The target is a PepSY domain-containing protein from Candidatus Lokiarchaeota.

Target sequence: MNESLNSLFSRWNELNAQIAQDLGSFDFESIKKIRKEQKQIENSIYDEVLLKAPQDIKQILPEECGEMEMGYEMSKNKFYFVMEAPDQDEEGPMILDAITIDSSGNVELIKDFEPPE

Starting nanobody, numbered sequentially along its chain: EVQLQASGGGLVQAGGSLRLSCAASGRSFRTQDMAWFRQAPGKEREFVTAIYPIPRITSYTDSVKGRFTISRDNAKNTVYLEMNSLKPEDTAVYYCATPDSRLLEALVLPRSINYWGQGTQVTVSS

Modelled complex:
């Protein structure tokens, strides 16, 4: 049981800000170290998604989050993982969906998702 | 294969603003790390800013922090560079770029870049 999704979101966001700073100053040794911890947090959040997702969502999720675009949306206090929309064979713009999890562990599929800037 | 097309350069007075665009095509744009570099005459190509989707990060070289903003519009497969408070030392050809590598440092090092767009000239007069 993960009772601290809020603390995971907060720590992830803190580490993300540190990486952004270290990239601008070319501190690659710091980035490598921080990214290891950040990846562990991402995996912990995704494990909660797999555990708590409704059955119809769970059936479309990959076992691991490693190749999904992901991030924290602070204004909504939600963590997101981006995926391609299913049954997409039209010539129009590519449509992307997201799986989100809030601090209470509620997992949702968001259609036509736009990642925060 | 990724194809990149940069545009939006021009001549502006110091203190002015410009918006550069980089349209991408080919491979899936949404997970593509994107960067802007610039090259002044007789100088080496240098990192300006980057946007990473995995994890979601934006980064800036120190000399442009607070003045430049990178953003992306995934519906248009386009990355933007908003340049404000422009200085004569910002004069350069600006290039958008992307690596094949998913290593974060690959986006800030010119030799790690696999695909370069055509440059767009930015000239800032004093």
């Amino acid at each position: 049981m993960n009772e601290s999704l809020n603390s995971l979101f907060s720590r992830w966001n803190e580490l993300n800000a540190q990486i952004a700073q270290d990239l601008g100053s070319f501190d690659f040794e710091s980035i490598k170290k921080i990214r290891k911890e950040q990846k562990q947090i991402e995996n912990s959040i995704y494990d909660e998604v797999l555990l708590k997702a409704p059955q119809d969502i769970k059936q479309i999720l990959p076992e691991e989050c490693g190749e999904m675009e992901m991030g924290y949306e602070m204004s909504k206090n939600k963590f997101y993982f981006v995926m391609e929309a299913p049954d997409q064979d039209e010539e129009g713009p590519m449509i992307l969906d997201a799986i989100t999890i809030d601090s209470s562990g509620n997992v949702e599929l968001i259609k036509d998702f736009e990642p925060p800037e | 294969e990724v194809q990149l097309q940069a545009s939006g350069g021009g001549l502006v007075q110091a203190g002015g603003s410009l918006r550069l665009s980089c349209a991408a095509s080919g491979r899936s744009f949404r997970t593509q790390d994107m960067a802007w570099f610039r090259q002044a005459p007789g100088k080496e190509r240098e990192f300006v800013t980057a946007i990473y989707p995995i994890p979601r990060i934006t980064s800036y070289t120190d000399s442009v922090k607070g003045r430049f903003t990178i953003s992306r519009d995934n519906a248009k497969n386009t990355v933007y560079l908003e340049m404000n408070s422009l200085k004569p030392e910002d004069t350069a050809v600006y290039y958008c770029a992307t690596p094949d590598s998913r290593l974060l440092e690959a986006l800030v090092l010119p030799r790690s870049i696999n695909y370069w767009g055509q440059g767009t000239q930015v000239t800032v007069s004093s």

All the structures and binding effects that follow are computed, and none has been measured.

## Position 104

We begin in the binder's CDR3 with Leu104Val, and computed binding goes down. Leucine rests against target Ile31, whereas with valine the nanobody cannot be placed reliably. The shorter branch may fail to reach that hydrophobic neighbor. The starting design remains the running best.

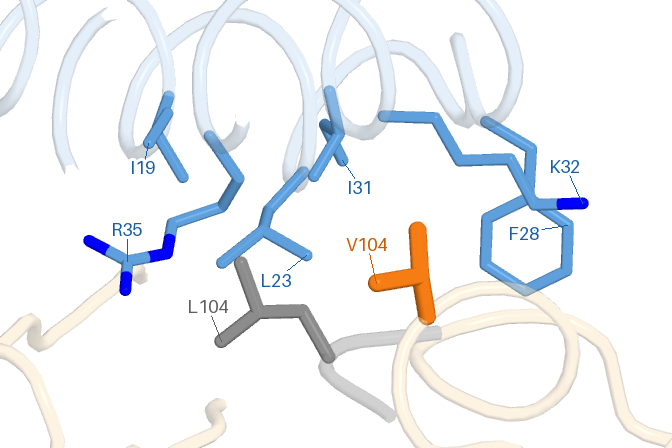
Leu104Val, with the old side chain gray, the new one orange, and target residues including Phe28 and Ile31 blue. Throughout, dashed lines are the polar contacts of just the one model drawn; only those that persist from model to model count as bonds in the text.

## Positions 52, 55 and 102

Tyr52Phe+Pro55Trp+Arg102Lys gives a large predicted gain and becomes the running best. In CDR2, Phe52 settles against target Leu23, which tyrosine only grazed. Trp55 keeps proline's contact with target Arg35, loses Trp12, and hydrogen-bonds to Glu69 and, through its backbone, Asn16. In CDR3, Lys102 forms a new salt bridge with target Glu67.

The nanobody also shifts, bringing its Arg27 onto the target loop at Asp89 and Glu90. Any of this might help, so we cannot credit one substitution.

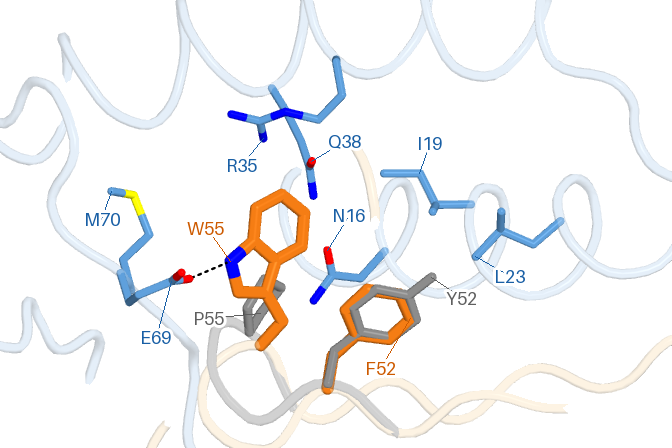
Tyr52Phe+Pro55Trp near target Asn16, Leu23, Arg35 and Glu69, with the old binder laid onto the new pose.

## Positions 58 and 109

With Thr58Leu+Leu109Trp, computed binding is essentially unchanged, and the running best stays. Either residue at CDR2 position 58 only brushes target Ala20, and neither at CDR3 position 109 holds a lasting contact here. Extra hydrophobic bulk seems to have little to bury itself against.

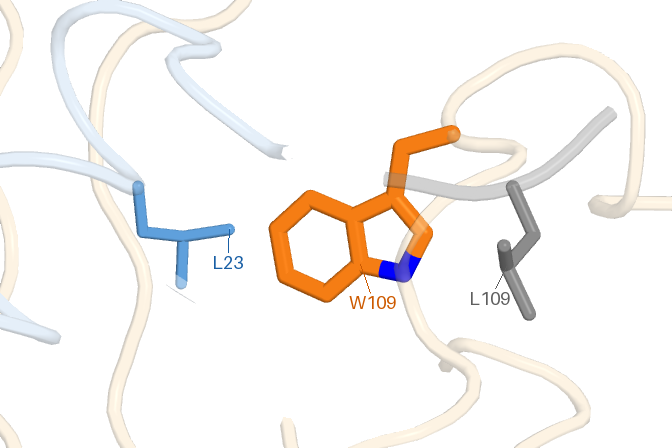
Leu109Trp and target Leu23, with the old binder laid onto the new pose.

## Positions 57 and 59

Next comes Ile57Val+Ser59Leu in CDR2, which the calculation strongly disfavors. Valine gives up isoleucine's packing against target Asn16 and Ala20. Leucine still touches target Ala20 and Leu23, but lacks the hydroxyl with which serine bonds to the backbone of Ala20 and Gly24. The pose moves, and either loss could be responsible.

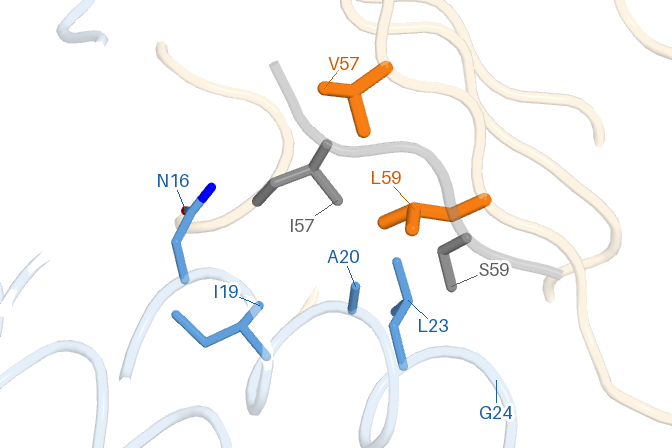
Ile57Val+Ser59Leu beside target Asn16, Ala20, Leu23 and Gly24.

## Position 59

Ser59Arg alone produces a large predicted loss. Arginine stays against target Ala20, but serine's hydrogen bonds vanish, and the nanobody shifts, loosening its Arg27 from the target loop at Gly92 to Met94. The end of this target helix appears to suit a small hydroxyl tucked close to its backbone.

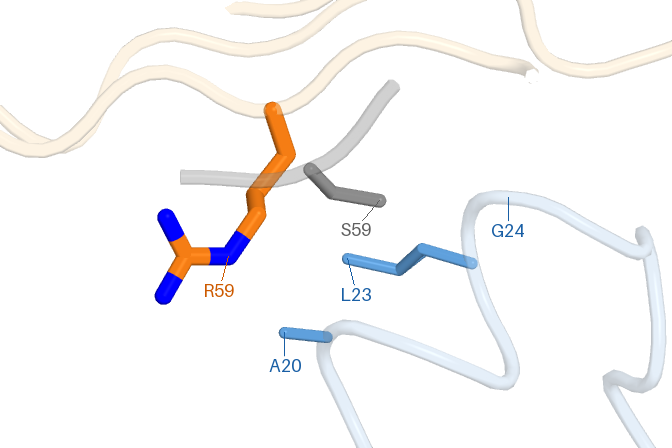
Ser59Arg with target Ala20, Leu23 and Gly24.

## Position 56

Still in CDR2, Arg56Gly makes the modelled interaction much weaker. Arginine lies against target Pro116, while the glycine variant has no dependable placement. Glycine removes that packing surface and may make the loop more flexible, though we cannot tell which matters.

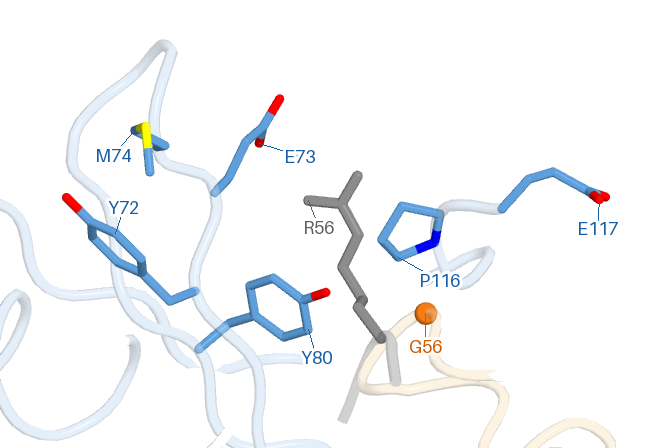
Arg56Gly near target Tyr72, Pro116 and Glu117.

## Position 55

Trp55Arg is favored by the calculation, and we carry it forward. Tryptophan's bond to target Glu69 goes, but arginine keeps the backbone bond to Asn16, lies against Trp12, hydrogen-bonds to Asn16 and Gln38, and forms a salt bridge with Glu42.

Binder Arg56 also gains bonds to the target backbone at Tyr72 and Glu117. A flexible side chain may fit this largely polar site better than a bulky ring, despite the like charge of target Arg35.

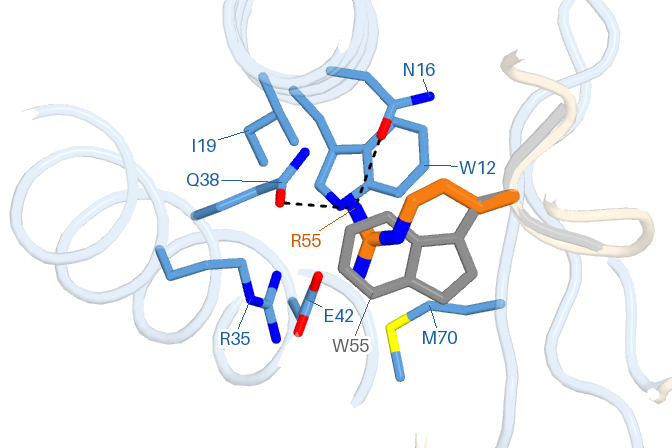
Trp55Arg among target Trp12, Asn16, Arg35, Gln38 and Glu42.

## Positions 27, 54 and 58

For Arg27Lys+Ile54Arg+Thr58Phe, computed binding drops sharply. In CDR1, Arg27 hydrogen-bonds along the target loop from Gln88 to Met94, which lysine hardly reaches. In CDR2, Arg54 gains a salt bridge with target Glu69 but loses isoleucine's packing against Met70, Tyr80 and Pro115. Phe58, like threonine, merely skims target Ala20. The new charge pair apparently cannot make up for these losses.

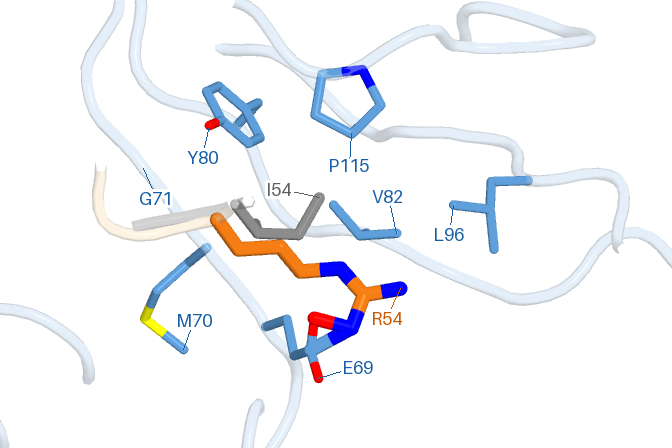
Ile54Arg among target Glu69, Met70, Tyr80, Val82 and Pro115.

## Position 32

Gln32Leu, in CDR1, brings a predicted gain and joins the running best. Neither side chain has a persistent target contact, and binder Arg30 even loses a salt bridge with target Glu114. The contacts do not explain this result.

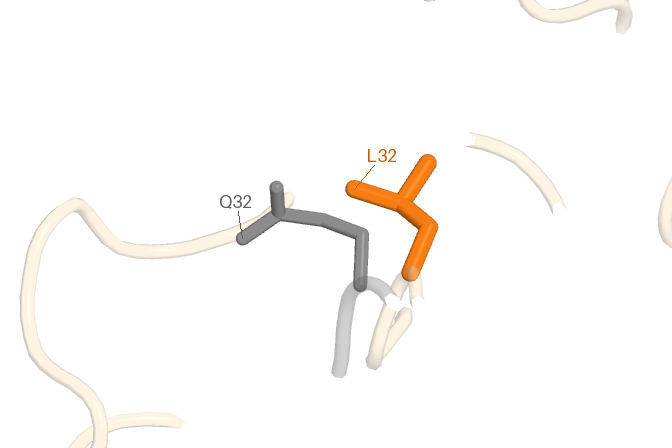
Gln32Leu, with no target residue close enough to draw.

## Position 111

Arg111Glu reverses a charge in CDR3 and leaves the modelled interaction about where it was. Neither residue engages the target steadily, which probably explains the indifference. The running best keeps arginine.

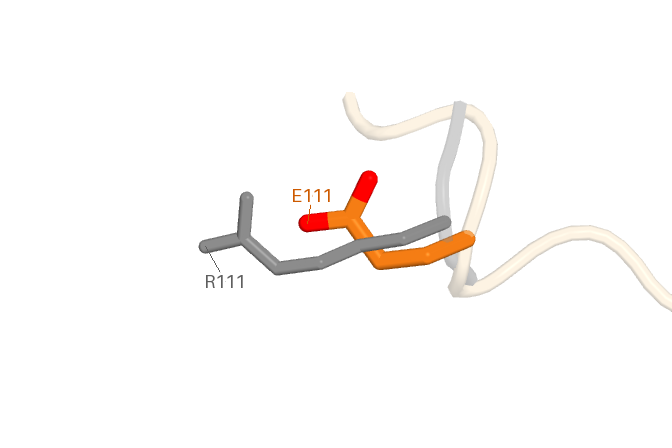
Arg111Glu, with no target residue within drawing distance.

## Position 54

Ile54Gly is heavily disfavored by the calculation. The backbone hydrogen bond to target Tyr80 survives, but the packing against Glu69, Met70, Val82 and Pro115 is gone, and binder Ser59 loses its hold on target Ala20. With this position changed alone, we have better grounds to infer that filling this mostly hydrophobic patch matters.

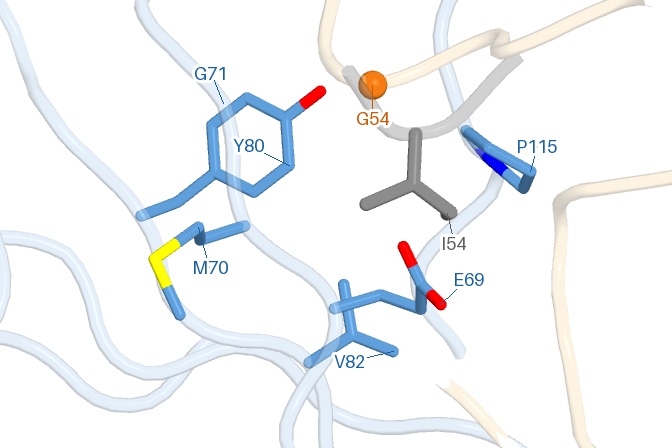
Ile54Gly with target Glu69, Met70, Tyr80, Val82 and Pro115.

## Positions 27 and 57

Arg27Lys+Ile57Asn gives a predicted loss. This time lysine retains most of arginine's loop contacts, missing the bond to target Gln88 and the packing against Glu90. Asn57 bonds to the backbone of target Asn16 but lets go of Ala20. A polar amide may cover that helix face less well than isoleucine, although the lysine could also contribute.

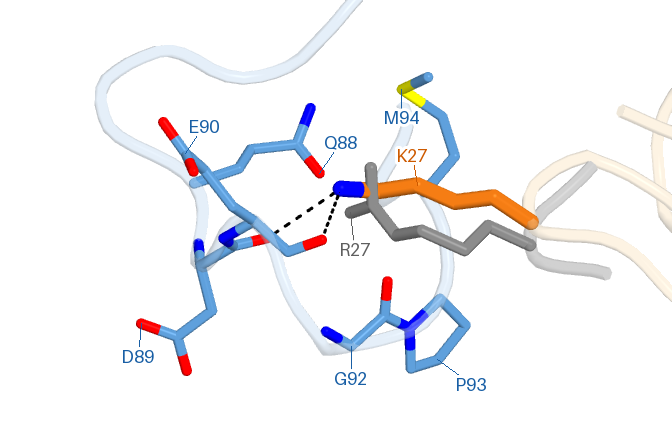
Arg27Lys beside target Gln88, Asp89, Glu90 and Gly92 to Met94.

## Positions 54, 55 and 56

With Ile54Leu+Arg55Leu+Arg56Gly, the modelled interaction gets far weaker. Leu54 still packs, but loses target Met70 and the backbone bond to Tyr80. Leu55 cannot make arginine's side-chain bonds to target Asn16 and Gln38, and Gly56 releases target Tyr72, Pro116 and Glu117. Given its earlier showing, Arg56Gly could account for much of this, so we cannot judge the leucines separately.

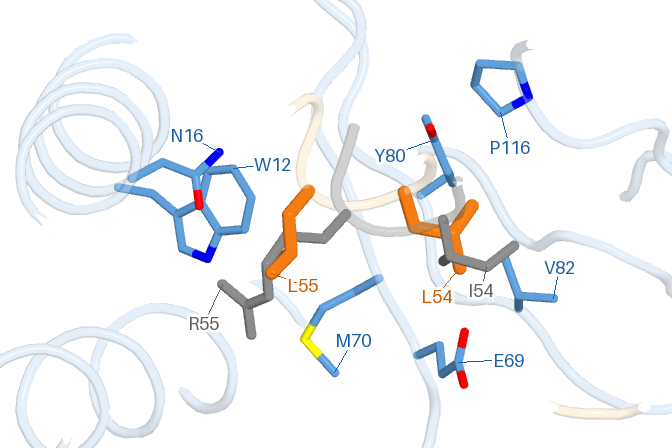
Ile54Leu+Arg55Leu near target Trp12, Asn16, Met70 and Tyr80.

## Position 55 again

Arg55Pro restores the starting residue, and computed binding holds roughly level. Proline keeps only the packing against target Trp12 and removes the like charge beside Arg35. Meanwhile, binder Arg56 takes over the backbone bond to target Asn16, and binder Arg30 regains its salt bridge with target Glu114.

These changes may offset the lost hydrogen bonds, and the earlier predicted gain from Trp55Arg may owe something to removing tryptophan. Arg55 stays in the running best.

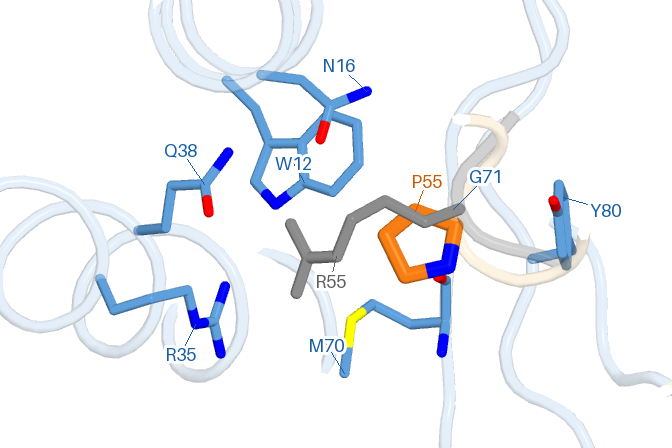
Arg55Pro among target Trp12, Asn16, Arg35 and Gln38.

## Position 53

In CDR2, Pro53Asp causes a large predicted loss. Aspartate sits against target Pro115, which proline only brushes, yet binder Arg27 loses contacts with target Asp89, Glu90 and Gly92. Proline's rigidity may help position the binding loops, or a negative charge may be unwelcome near this acidic part of the target.

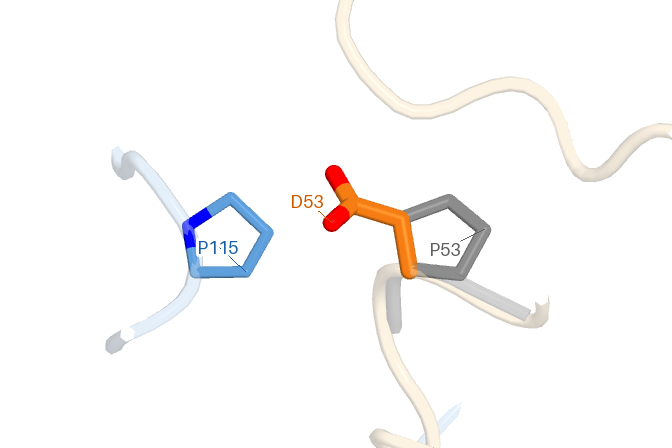
Pro53Asp next to target Pro115.

## Positions 57, 59 and 108

Computed binding falls steeply with Ile57Pro+Ser59Gln+Val108Tyr. In the running best, Ile57 and Ser59 hold the target helix from Asn16 to Gly24, while Val108 in CDR3 nestles against target Leu23, Phe26 and Phe28. The variant yields no trustworthy pose. Proline might distort the backbone, and the larger side chains might crowd the interface, but we cannot separate these possibilities.

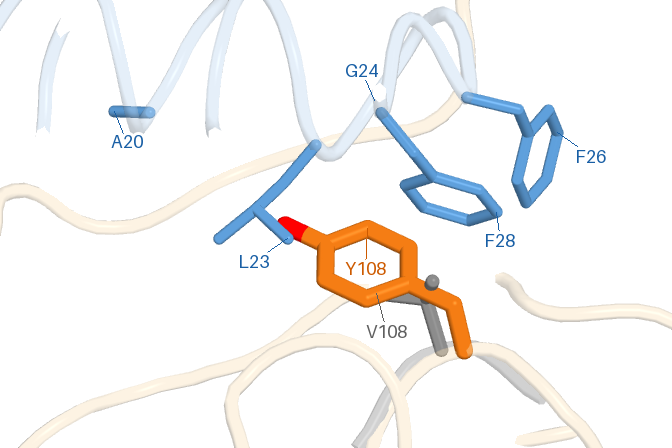
Val108Tyr near target Leu23, Phe26 and Phe28, with the variant laid onto the earlier design's pose.

## Positions 52 and 103

Phe52Tyr+Leu103Asp makes the modelled interaction stronger, and both substitutions are kept. Either ring at CDR2 position 52 lies against target Leu23, and neither residue at CDR3 position 103 has a steady target partner. The contacts offer no explanation, and neither substitution can take the credit alone.

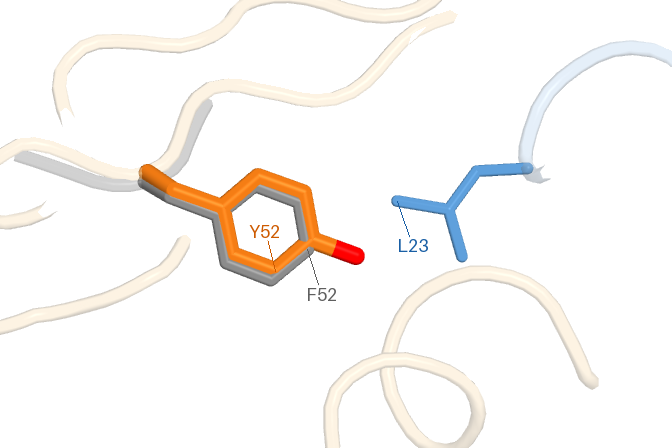
Phe52Tyr beside target Leu23.

## What the predictions favor

That variant is the overall best, with a large predicted gain over the start and a confidently modelled interface. Its net change is Gln32Leu+Pro55Arg+Arg102Lys+Leu103Asp.

Final sequence: EVQLQASGGGLVQAGGSLRLSCAASGRSFRTLDMAWFRQAPGKEREFVTAIYPIRRITSYTDSVKGRFTISRDNAKNTVYLEMNSLKPEDTAVYYCATPDSKDLEALVLPRSINYWGQGTQVTVSS

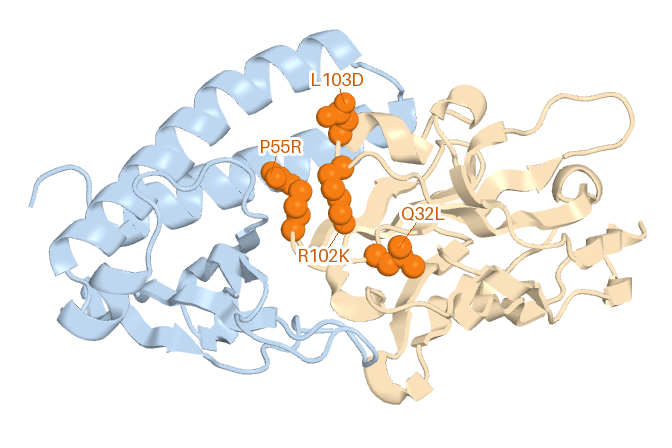
The final complex, with the target pale blue, the binder pale orange, and side chains that differ from the start as orange spheres.

So what does this target want? The clearest predictions concern the binder's CDR2. They favor proline at 53, hydrophobic Ile54 against target Met70, Val82 and Pro115, long Arg56 reaching target Tyr72 and Pro116, and small Ser59 bonding to the target backbone at Ala20 and Gly24. Position 55 does about equally well with arginine or proline.

Variants with several substitutions suggest, less firmly, keeping binder Ile57 on the target helix, binder Arg27 along the target's acidic loop, and compact binder Val108 against target Leu23, Phe26 and Phe28. The final model also pairs an aromatic ring at binder position 52 with target Leu23, and binder Lys102 with target Glu69. Binder Leu32 is favored without any steady contact.

The predictions argue against glycine at binder positions 54 or 56, aspartate at 53, and bulky replacements at 59. They favor designs that preserve CDR2's close packing and its hydrogen bonds to the target backbone.